Changing a nanobody against an acyl-homoserine-lactone synthase

The target is an acyl-homoserine-lactone synthase from Azospirillaceae, possibly one domain of it.

Target sequence: MSSLRVVNFSGPDSPELLAQAWRLRHRVFREGLGWDVASVDLLEFDGFDRKAWHCAALQGGRMVGYWRALPTTEPYLLERDFPMLLGDRPAPHAPDVWEISRFVICPDVANRRDVGKVLVQAIGAFGVARAANRLIAVVEPAFGRFVRLCGLPVTEETTPIHVGQGHKGDIHAVIIALDVPAYATSPSSRTTAGADPRAA

Starting nanobody, the first parent sequence, numbered sequentially: QVKLQQSGGGLVQPGGSLRLSCAASESIASINAAGWYRQAPGNQRELVATISSGGITEYADSVKGRFTISRDNAKNTVYLQMNNLEPGDTAVYYCNLVLYLGNGSNIHYWGQGTQVTVSS

Here is the predicted structure of the unmutated complex.
């Protein structure tokens, strides 16, 4: 049985991994829309990808999950697509604040919850490794609960706000945030921080 | 909420052309996908054309070579240029914009529909 391996990469350093990520995003996106995936061999990418840091979960060399981190010193999803979540507050623009988006898991993977947990824990590790102050994301409230169950103590910075319609009804979104310095000193971060234990 | 306003439909003879427009009422900085669908009486709504945020287009086989989807991000508008129209193209056409949340959930915005009628 192949174990999950987590890789962090930039597009210039790993163009083949980025292409796999774009194919995975397209597959998940097309299936979520109800389109015929079998008739399409396309890529899902956007203008944010140019400046992104990327993370993938691999199983036997196959990408089974992915997310990206956008620097808030460049245009990012919250400020461009969901500014209604900010109300009167300004969007963050700081080198130590990152936005996570495009969290996707291959729809036919048998161990979906394990892939999700590994990817969420990798988000925490990214924040620590980058010495971030905050990580933020625009998500449905249920996804924020899943993130907390995976051991990442995110908080909601908004009430749920109606943002539109999905296939099965109304979609509400929140801003969730991780206080990275507080997380970095918690017991949860030690289990996800990697090979070099900080306590040792 | 984002509203989509469609224009450009109408009655046309076979072989004629129409251009459909779909304008967003509010700025959408990045649209993950935009598309045109159509529905003839008694049929299910079917995909006609899509354009991704990266500019990659797809078309239903029945319209390839005759229809062109495009987008103008500065105007928040999506277009469908329809050439060499046939009676089988008669339908209500709907535009669709899709955004993703950070966790990948789809948010759909639909236009009100515009009638295209091709009759001899």
């Amino acid at each position: 049985m192949s174990s999950l391996r987590v890789v962090n990469f930039s597009g210039p350093d790993s163009p083949e991994l980025l292409a796999q990520a774009w194919r995975l995003r397209h597959r998940v996106f097309r299936e979520g829309l109800g389109w015929d995936v079998a008739s399409v061999d396309l890529l899902e990418f956007d203008g944010f990808d140019r400046k992104a840091w990327h993370c993938a979960a691999l199983q036997g060399g196959r990408m089974v999950g992915y997310w990206r981190a956008l620097p808030t010193t460049e245009p990012y999803l919250l400020e461009r697509d969901f500014p209604m979540l900010l109300g009167d507050r300004p969007a963050p623009h700081a080198p130590d604040v990152w936005e996570i988006s495009r969290f996707v898991i291959c729809p036919d993977v048998a161990n979906r919850r394990d892939v999700g947990k590994v990817l969420v824990q990798a988000i925490g590790a990214f924040g620590v490794a980058r010495a971030a102050n905050r990580l933020i994301a625009v998500v449905e409230p249920a996804f924020g609960r899943f993130v907390r169950l995976c051991g990442l103590p995110v908080t909601e910075e908004t009430t749920p706000i109606h943002v539109g319609q999905g296939h099965k009804g109304d979609i509400h979104a929140v801003i969730i945030a991780l206080d990275v310095p507080a997380y970095a000193t918690s017991p949860s971060s030690r289990t996800t921080a990697g090979a070099d234990p900080r306590a040792a | 909420q984002v509203k989509l306003q469609q224009s450009g439909g109408g009655l046309v003879q076979p072989g004629g052309s129409l251009r459909l427009s779909c304008a967003a009422s509010e700025s959408i900085a990045s649209i993950n996908a935009a598309g045109w669908y159509r529905q003839a009486p008694g049929n299910q709504r079917e995909l006609v054309a899509t354009i991704s945020s990266g500019g990659i287009t797809e078309y239903a086989d029945s319209v390839k070579g005759r229809f062109t989807i495009s987008r103008d991000n500065a105007k928040n508008t999506v277009y469908l240029q329809m050439n060499n129209l046939e009676p089988g193209d008669t339908a209500v056409y709907y535009c669709n914009l899709v955004l993703y949340l950070g966790n990948g959930s789809n948010i759909h915005y639909w236009g009100q529909g515009t009638q295209v009628t091709v009759s001899s």

No laboratory measurement stands behind this handout: every structure and every binding outcome is a computed prediction.

1. Is the I56->L, G102->L variant, with one change in CDR2 and one in CDR3, a weaker or stronger partner for the target?
Result: Weaker, it appears, by a plain predicted margin, so the parent sequence stays. I56 packs against the target's L42 and F45, while L56 only grazes L42. G102 pairs backbone to backbone with the target's R102, F103 and V138. L102 buries its side chain among I100, S101, F103, V139 and F143 but keeps only the F103 pairing. Leucine's bulk may cost more here than its greasy contacts return, though the two changes are not separated.

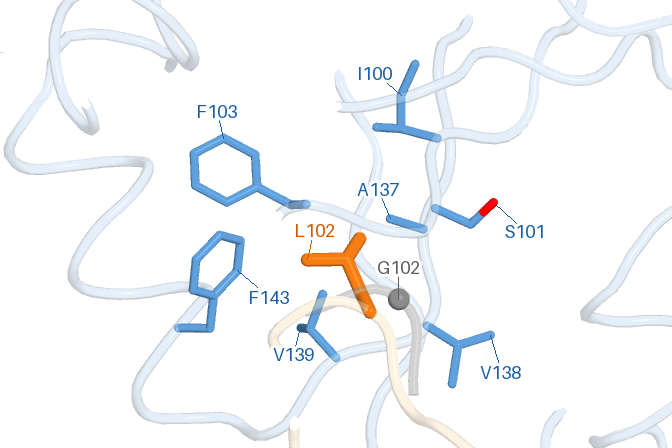
Close-up of G102->L, with the old side chain in gray, the new one in orange and target residues in blue, including S101, F103, V139 and F143. Dashes in these pictures mark polar contacts in a single prediction; only those that persist from model to model count as bonds in the text.

2. When you have a moment, I would like to know how the S53->V, N103->I variant (CDR2 and CDR3) compares with the parent sequence in its affinity for the target.
Result: It is predicted to fall far short, and the parent sequence stays. In the parent, the S53 side chain hydrogen-bonds to the backbone of the target's F45 and rests on D46. N103 packs on V139 and F143 and hydrogen-bonds to the backbone of E140. The variant's modelled pose is too uncertain to read new contacts from. One likely factor is that neither valine nor isoleucine has a side chain able to replace those hydrogen bonds.

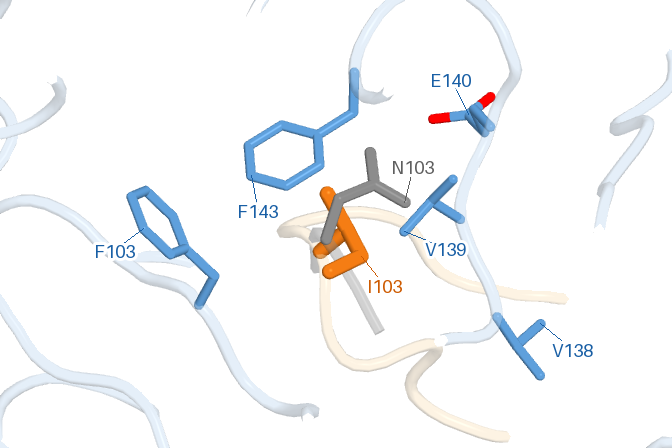
Close-up of N103->I, with the target's V139, E140 and F143 among the residues drawn.

3. What verdict would you give N32->R with G102->L, in CDR1 and CDR3, for binding the target?
Result: Unfavourable; predicted binding goes down plainly, and the parent sequence is kept. N32 lightly touches the target's E44, D46 and R102. R32 forms salt bridges with E44, D46 and D81, but also sits near the like-charged R102. L102 again packs around F103 and F143 while losing backbone pairing with R102 and V138, and N103 loses its hydrogen bond to E140. The new salt bridges evidently do not make up for the rest, perhaps because leucine is again too bulky at 102.

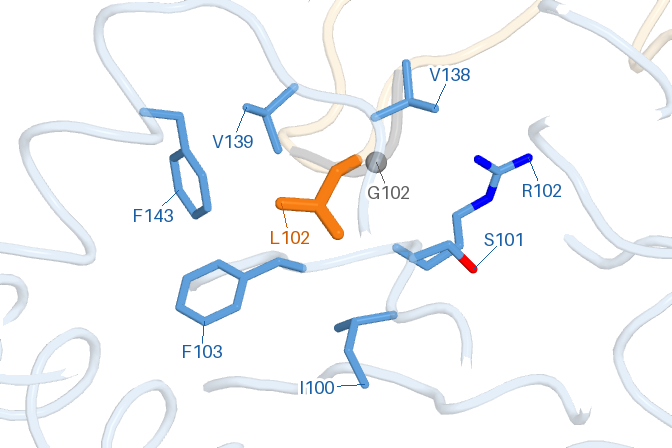
Close-up of G102->L, with the target's R102, F103, V138 and F143 among the residues drawn.

4. Would the A29->R, S30->R variant, with two neighbouring changes in CDR1, outcompete the parent sequence for the target?
Result: Yes, plausibly it would; predicted binding is plainly better, and this variant becomes the parent sequence. A29 barely reaches the target's R80 and D81, whereas R29 packs on R80. S30 packs on F48; R30 keeps that contact and adds salt bridges with D46 and D81, despite lying near R102. Nearby, N32 gains a hydrogen bond to D81 and S53 gains one to E44. Positive charge facing acidic residues is a reasonable explanation, but the two arginines are not tested apart.

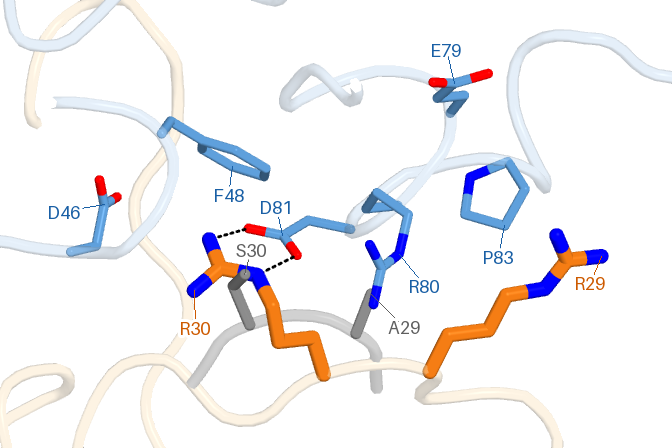
Close-up of A29->R and S30->R, with the target's D46, F48, R80 and D81 among the residues drawn.

5. Is the I56->V, L99->F variant, changed in CDR2 and CDR3, a weaker or stronger partner for the target?
Result: Stronger, it appears, by a plain predicted margin, and it becomes the new parent sequence. I56 packs on the target's L42 and L43; the shorter V56 only skims L42, L43 and F45. L99 packs on F82, and F99 covers both F82 and D81. R29 gains a hydrogen bond to the backbone of E79, while R30 loses its salt bridge with D46 and N32 its bond to D81. The larger nonpolar ring at 99 may help against F82, though the gain belongs to the pair.

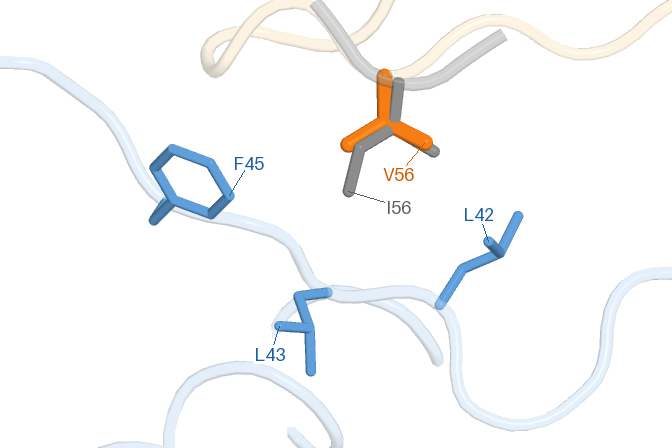
Close-up of I56->V, with the target's L42, L43 and F45.

6. When you have a moment, I would like to know how the S53->F, G104->T variant (CDR2 and CDR3) compares with the parent sequence in its affinity for the target.
Result: It falls far short in the predictions, and the parent sequence stays. S53 hydrogen-bonds to the target's E44; F53 packs on F45 and D46 instead. G104 lies close to F29 and F103, while T104 packs on V28 and V104. Elsewhere, G54 loses its backbone pairing with F45, and R29 loses its contacts with E79 and P83. Phenylalanine cannot replace serine's hydrogen bond to E44, which may be part of the cost.

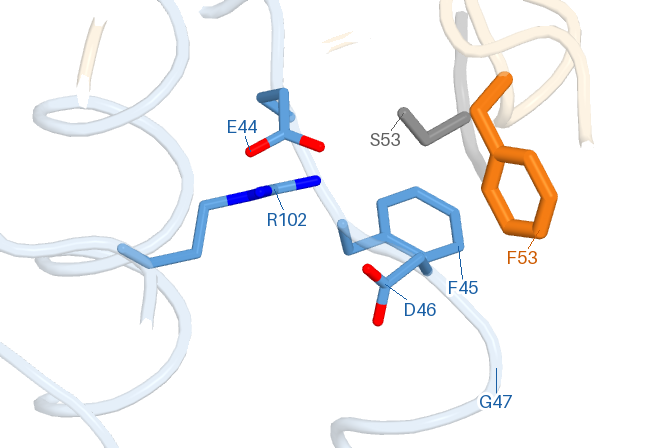
Close-up of S53->F, with the target's E44, F45 and D46 among the residues drawn.

7. What verdict would you give A34->M with N103->K, in CDR1 and CDR3, for binding the target?
Result: Unfavourable; predicted binding drops sharply, and the parent sequence is retained. A34 lightly touches the target's W35, and M34 finds no lasting contact. N103 packs on V139 and F143 and bonds to the backbone of E140. K103 keeps F143 and pairs through its backbone with F103, but loses V139 and E140. The whole modelled pose shifts, so the fall cannot be pinned on either change.

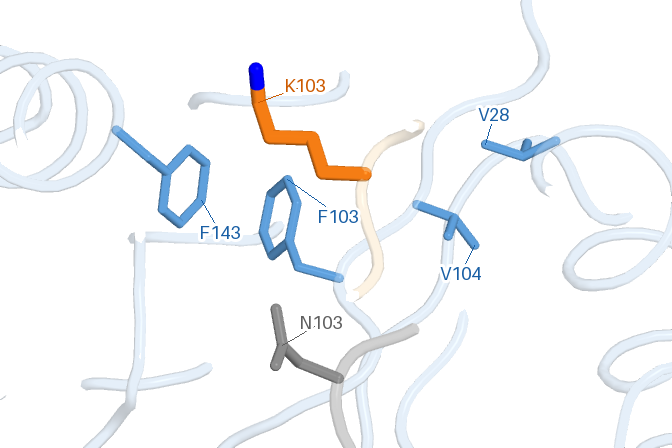
Close-up of N103->K, with the old binder laid onto the new pose and the target's V28, F103, V104 and F143 drawn.

8. Would the V56->L, L101->Q variant, changed in CDR2 and CDR3, outcompete the parent sequence for the target?
Result: No, plausibly it would lose, and by a large predicted margin; the parent sequence stays. V56 makes light contact with the target's L42, L43 and F45. L101 packs on F82 and A173, a nonpolar setting. The variant's placement is too unsure to describe its contacts, but a polar glutamine is probably a poor match for those neighbours.

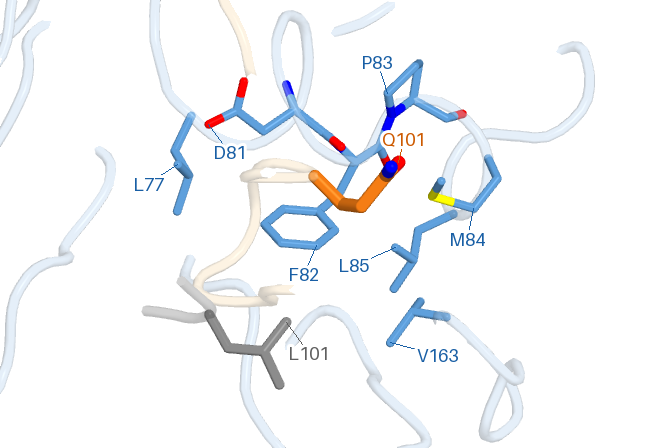
Close-up of L101->Q, with the variant laid onto the earlier design's pose and the target's F82, P83 and V163 among the residues drawn.

9. Is the S27->Y, Y100->G variant, with changes in CDR1 and CDR3, a weaker or stronger partner for the target?
Result: Much weaker, it appears from the predictions, so the parent sequence stays. S27 is only close to the target's P83, and Y27 has no stable contact at all. Y100 packs on F29 and R102; G100 merely skims L77, F82 and R102. F99 also loses its packing on F82. Glycine has no side chain to replace tyrosine's ring, which probably matters, although S27->Y was changed too.

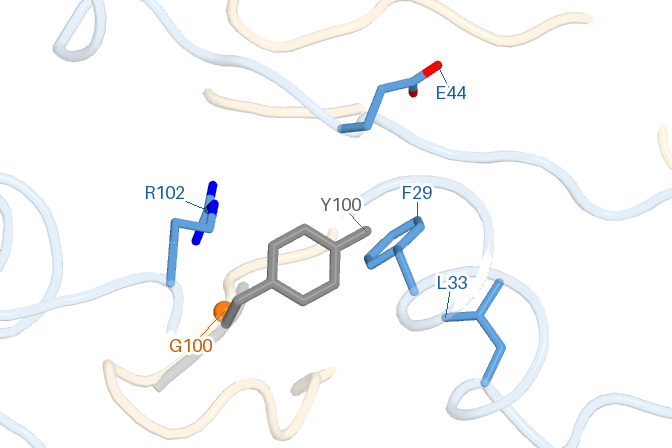
Close-up of Y100->G, with the target's F29, L33, E44 and R102.

10. When you have a moment, I would like to know how the N103->Y, H108->Y variant, with both changes in CDR3, compares with the parent sequence in its affinity for the target.
Result: It is predicted to fall far short, and the parent sequence stays. N103 loses its contacts with the target's V139 and E140; Y103 packs on F103, I105 and F143 instead. Y108 keeps the backbone pairing with Q165 and the packing on L33, and adds a hydrogen bond to the backbone of G32. Meanwhile G102 loses its pairing with R102 and F103. Tyrosine's size at 103 may disturb this stretch, but the pair is tested only together.

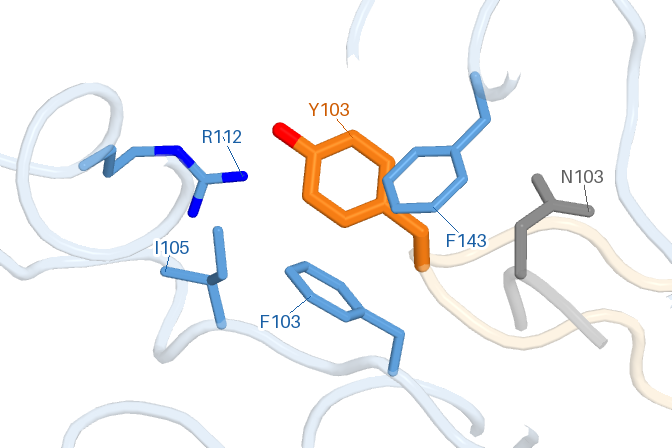
Close-up of N103->Y, with the old binder laid onto the new pose and the target's F103, I105, R112 and F143 drawn.

11. What verdict would you give S53->A with F99->Y, in CDR2 and CDR3, for binding the target?
Result: Unfavourable; predicted binding goes down by a large margin, and the parent sequence is kept. S53 gives up its hydrogen bond to the target's E44, and A53 makes no steady contact. F99 packs on D81 and F82, while Y99 only brushes them. R29 also loses E79 and P83. Alanine cannot make serine's side-chain hydrogen bond, a likely contributor that cannot be separated from the change at 99.

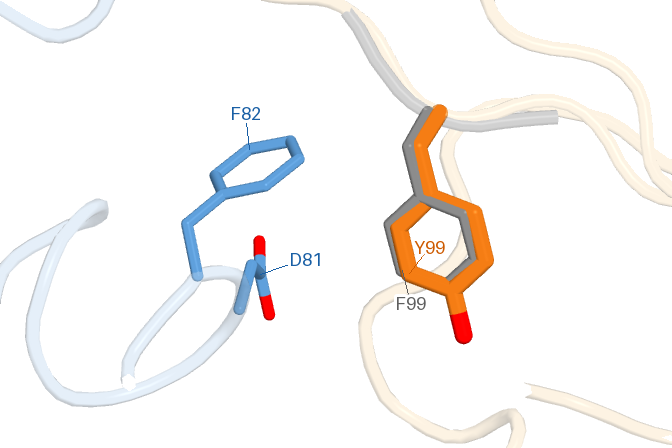
Close-up of F99->Y, with the target's D81 and F82.

12. Would the V56->N, N103->Y variant, changed in CDR2 and CDR3, outcompete the parent sequence for the target?
Result: No, plausibly it would lose heavily, according to the predictions, and the parent sequence stays. N56 packs on the target's L42, which V56 only grazes. Y103 again trades V139 and E140 for F103 and I105, keeping F143. R30 loses its salt bridge with D81 and lies near the like-charged R80. The lost hydrogen bond to E140 may weigh more than the added ring contacts.

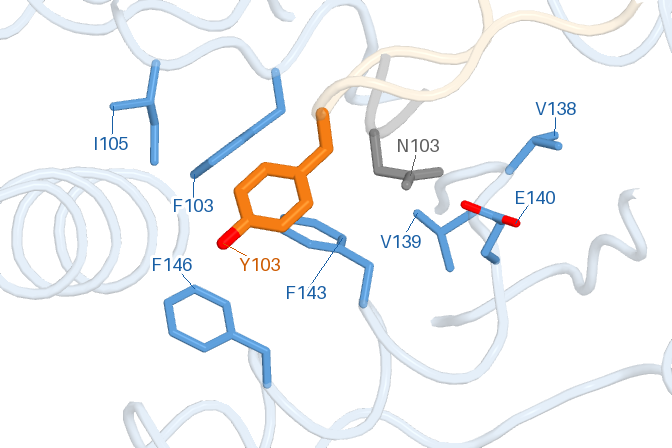
Close-up of N103->Y, with the target's F103, I105, V139, E140 and F143 among the residues drawn.

13. Is the R30->K, G104->R variant, with changes in CDR1 and CDR3, a weaker or stronger partner for the target?
Result: Much weaker, it appears from the predictions, and the parent sequence stays. R30 packs on the target's F48 and forms a salt bridge with D81; K30 only approaches R80. R104 packs on V28 and pairs through its backbone with F103. S53 loses E44, and F99 loses F82. Lysine keeps the positive charge but not the salt bridge, so charge alone may not be enough at 30.

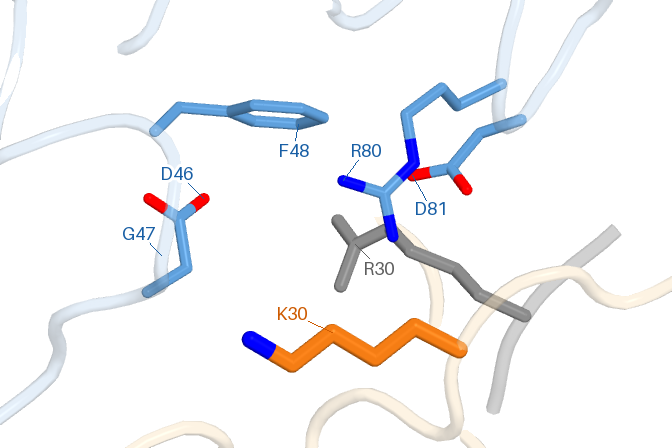
Close-up of R30->K, with the target's D46, F48, R80 and D81 among the residues drawn.

14. When you have a moment, I would like to know how the R30->N, Y109->F variant (CDR1 and CDR3) compares with the parent sequence in its affinity for the target.
Result: It falls plainly short in the predictions, and the parent sequence stays. N30 still packs on the target's F48 but, being uncharged, cannot keep the salt bridge with D81. Y109 packs on V163 and hydrogen-bonds to its backbone; F109 packs on G164 instead. Without a hydroxyl, phenylalanine cannot make that bond. Either loss could contribute.

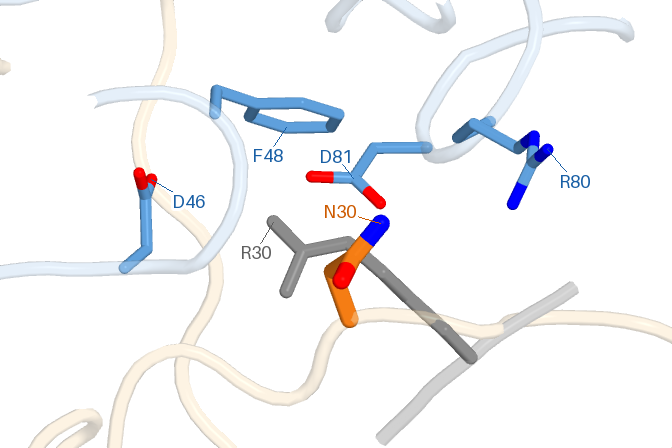
Close-up of R30->N, with the target's D46, F48, R80 and D81.

15. What verdict would you give N32->G with T50->V, in CDR1 and CDR2, for binding the target?
Result: Unfavourable; predicted binding goes down plainly, and the parent sequence stays. N32 only skims the target's D81, and G32 has no steady contact. V50 packs on W35 just as T50 does. S53 loses its hydrogen bond to E44, while V56 gains packing on F45. These contacts give no clear reason for the drop.

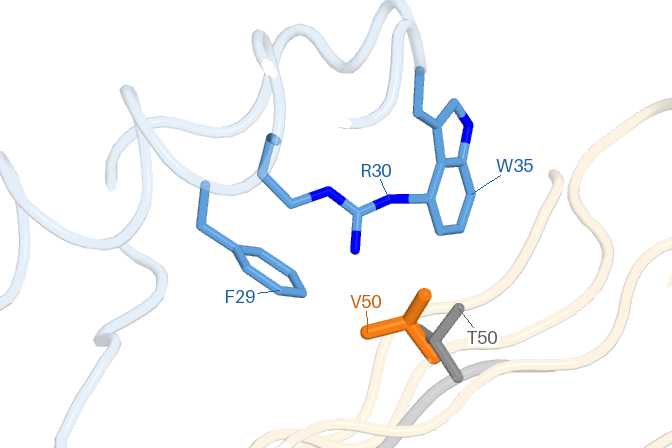
Close-up of T50->V, with the target's F29, R30 and W35.

The overall best is the variant from trial 5, which carries A29->R, S30->R, I56->V and L99->F and is predicted to bind far better than the starting nanobody.

Final sequence: QVKLQQSGGGLVQPGGSLRLSCAASESIRRINAAGWYRQAPGNQRELVATISSGGVTEYADSVKGRFTISRDNAKNTVYLQMNNLEPGDTAVYYCNLVFYLGNGSNIHYWGQGTQVTVSS

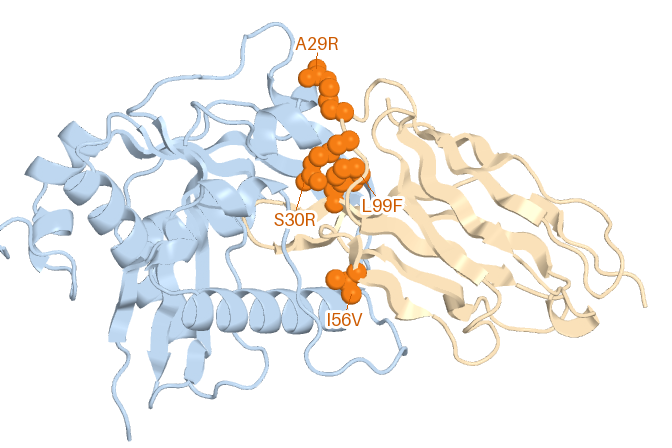
The whole final complex, with the target in pale blue, the binder in pale orange and the side chains that differ from the start as orange spheres.

What this target wants from a binder

The predictions favor arginine at binder positions 29 and 30, near the target's acidic D81. Lysine and asparagine at 30 both lose the D81 salt bridge and both fare worse, each alongside another change.

In CDR2, they favor a small hydrogen-bonding serine at 53, since valine, phenylalanine and alanine all appear in losing pairs. Valine at 56 belongs to the best design, but its own share of the gain is unknown.

CDR3 carries much of the interface. The predictions favor a nonpolar ring at 99 against F82, leucine at 101 in its greasy setting, and tyrosine at 100 and 109. Asparagine at 103 looks valuable: isoleucine, lysine and tyrosine there all accompany large losses, and no replacement shows a retained bond to E140. Glycine at 102 leaves room for backbone pairing, and leucine there sits in two losing pairs.

What to avoid, on this evidence, is bulk at 102, loss of the hydrogen-bonding side chains at 53 and 103, and loss of arginine at 30. Because every variant carries two changes, these remain expectations about single positions, not isolated effects.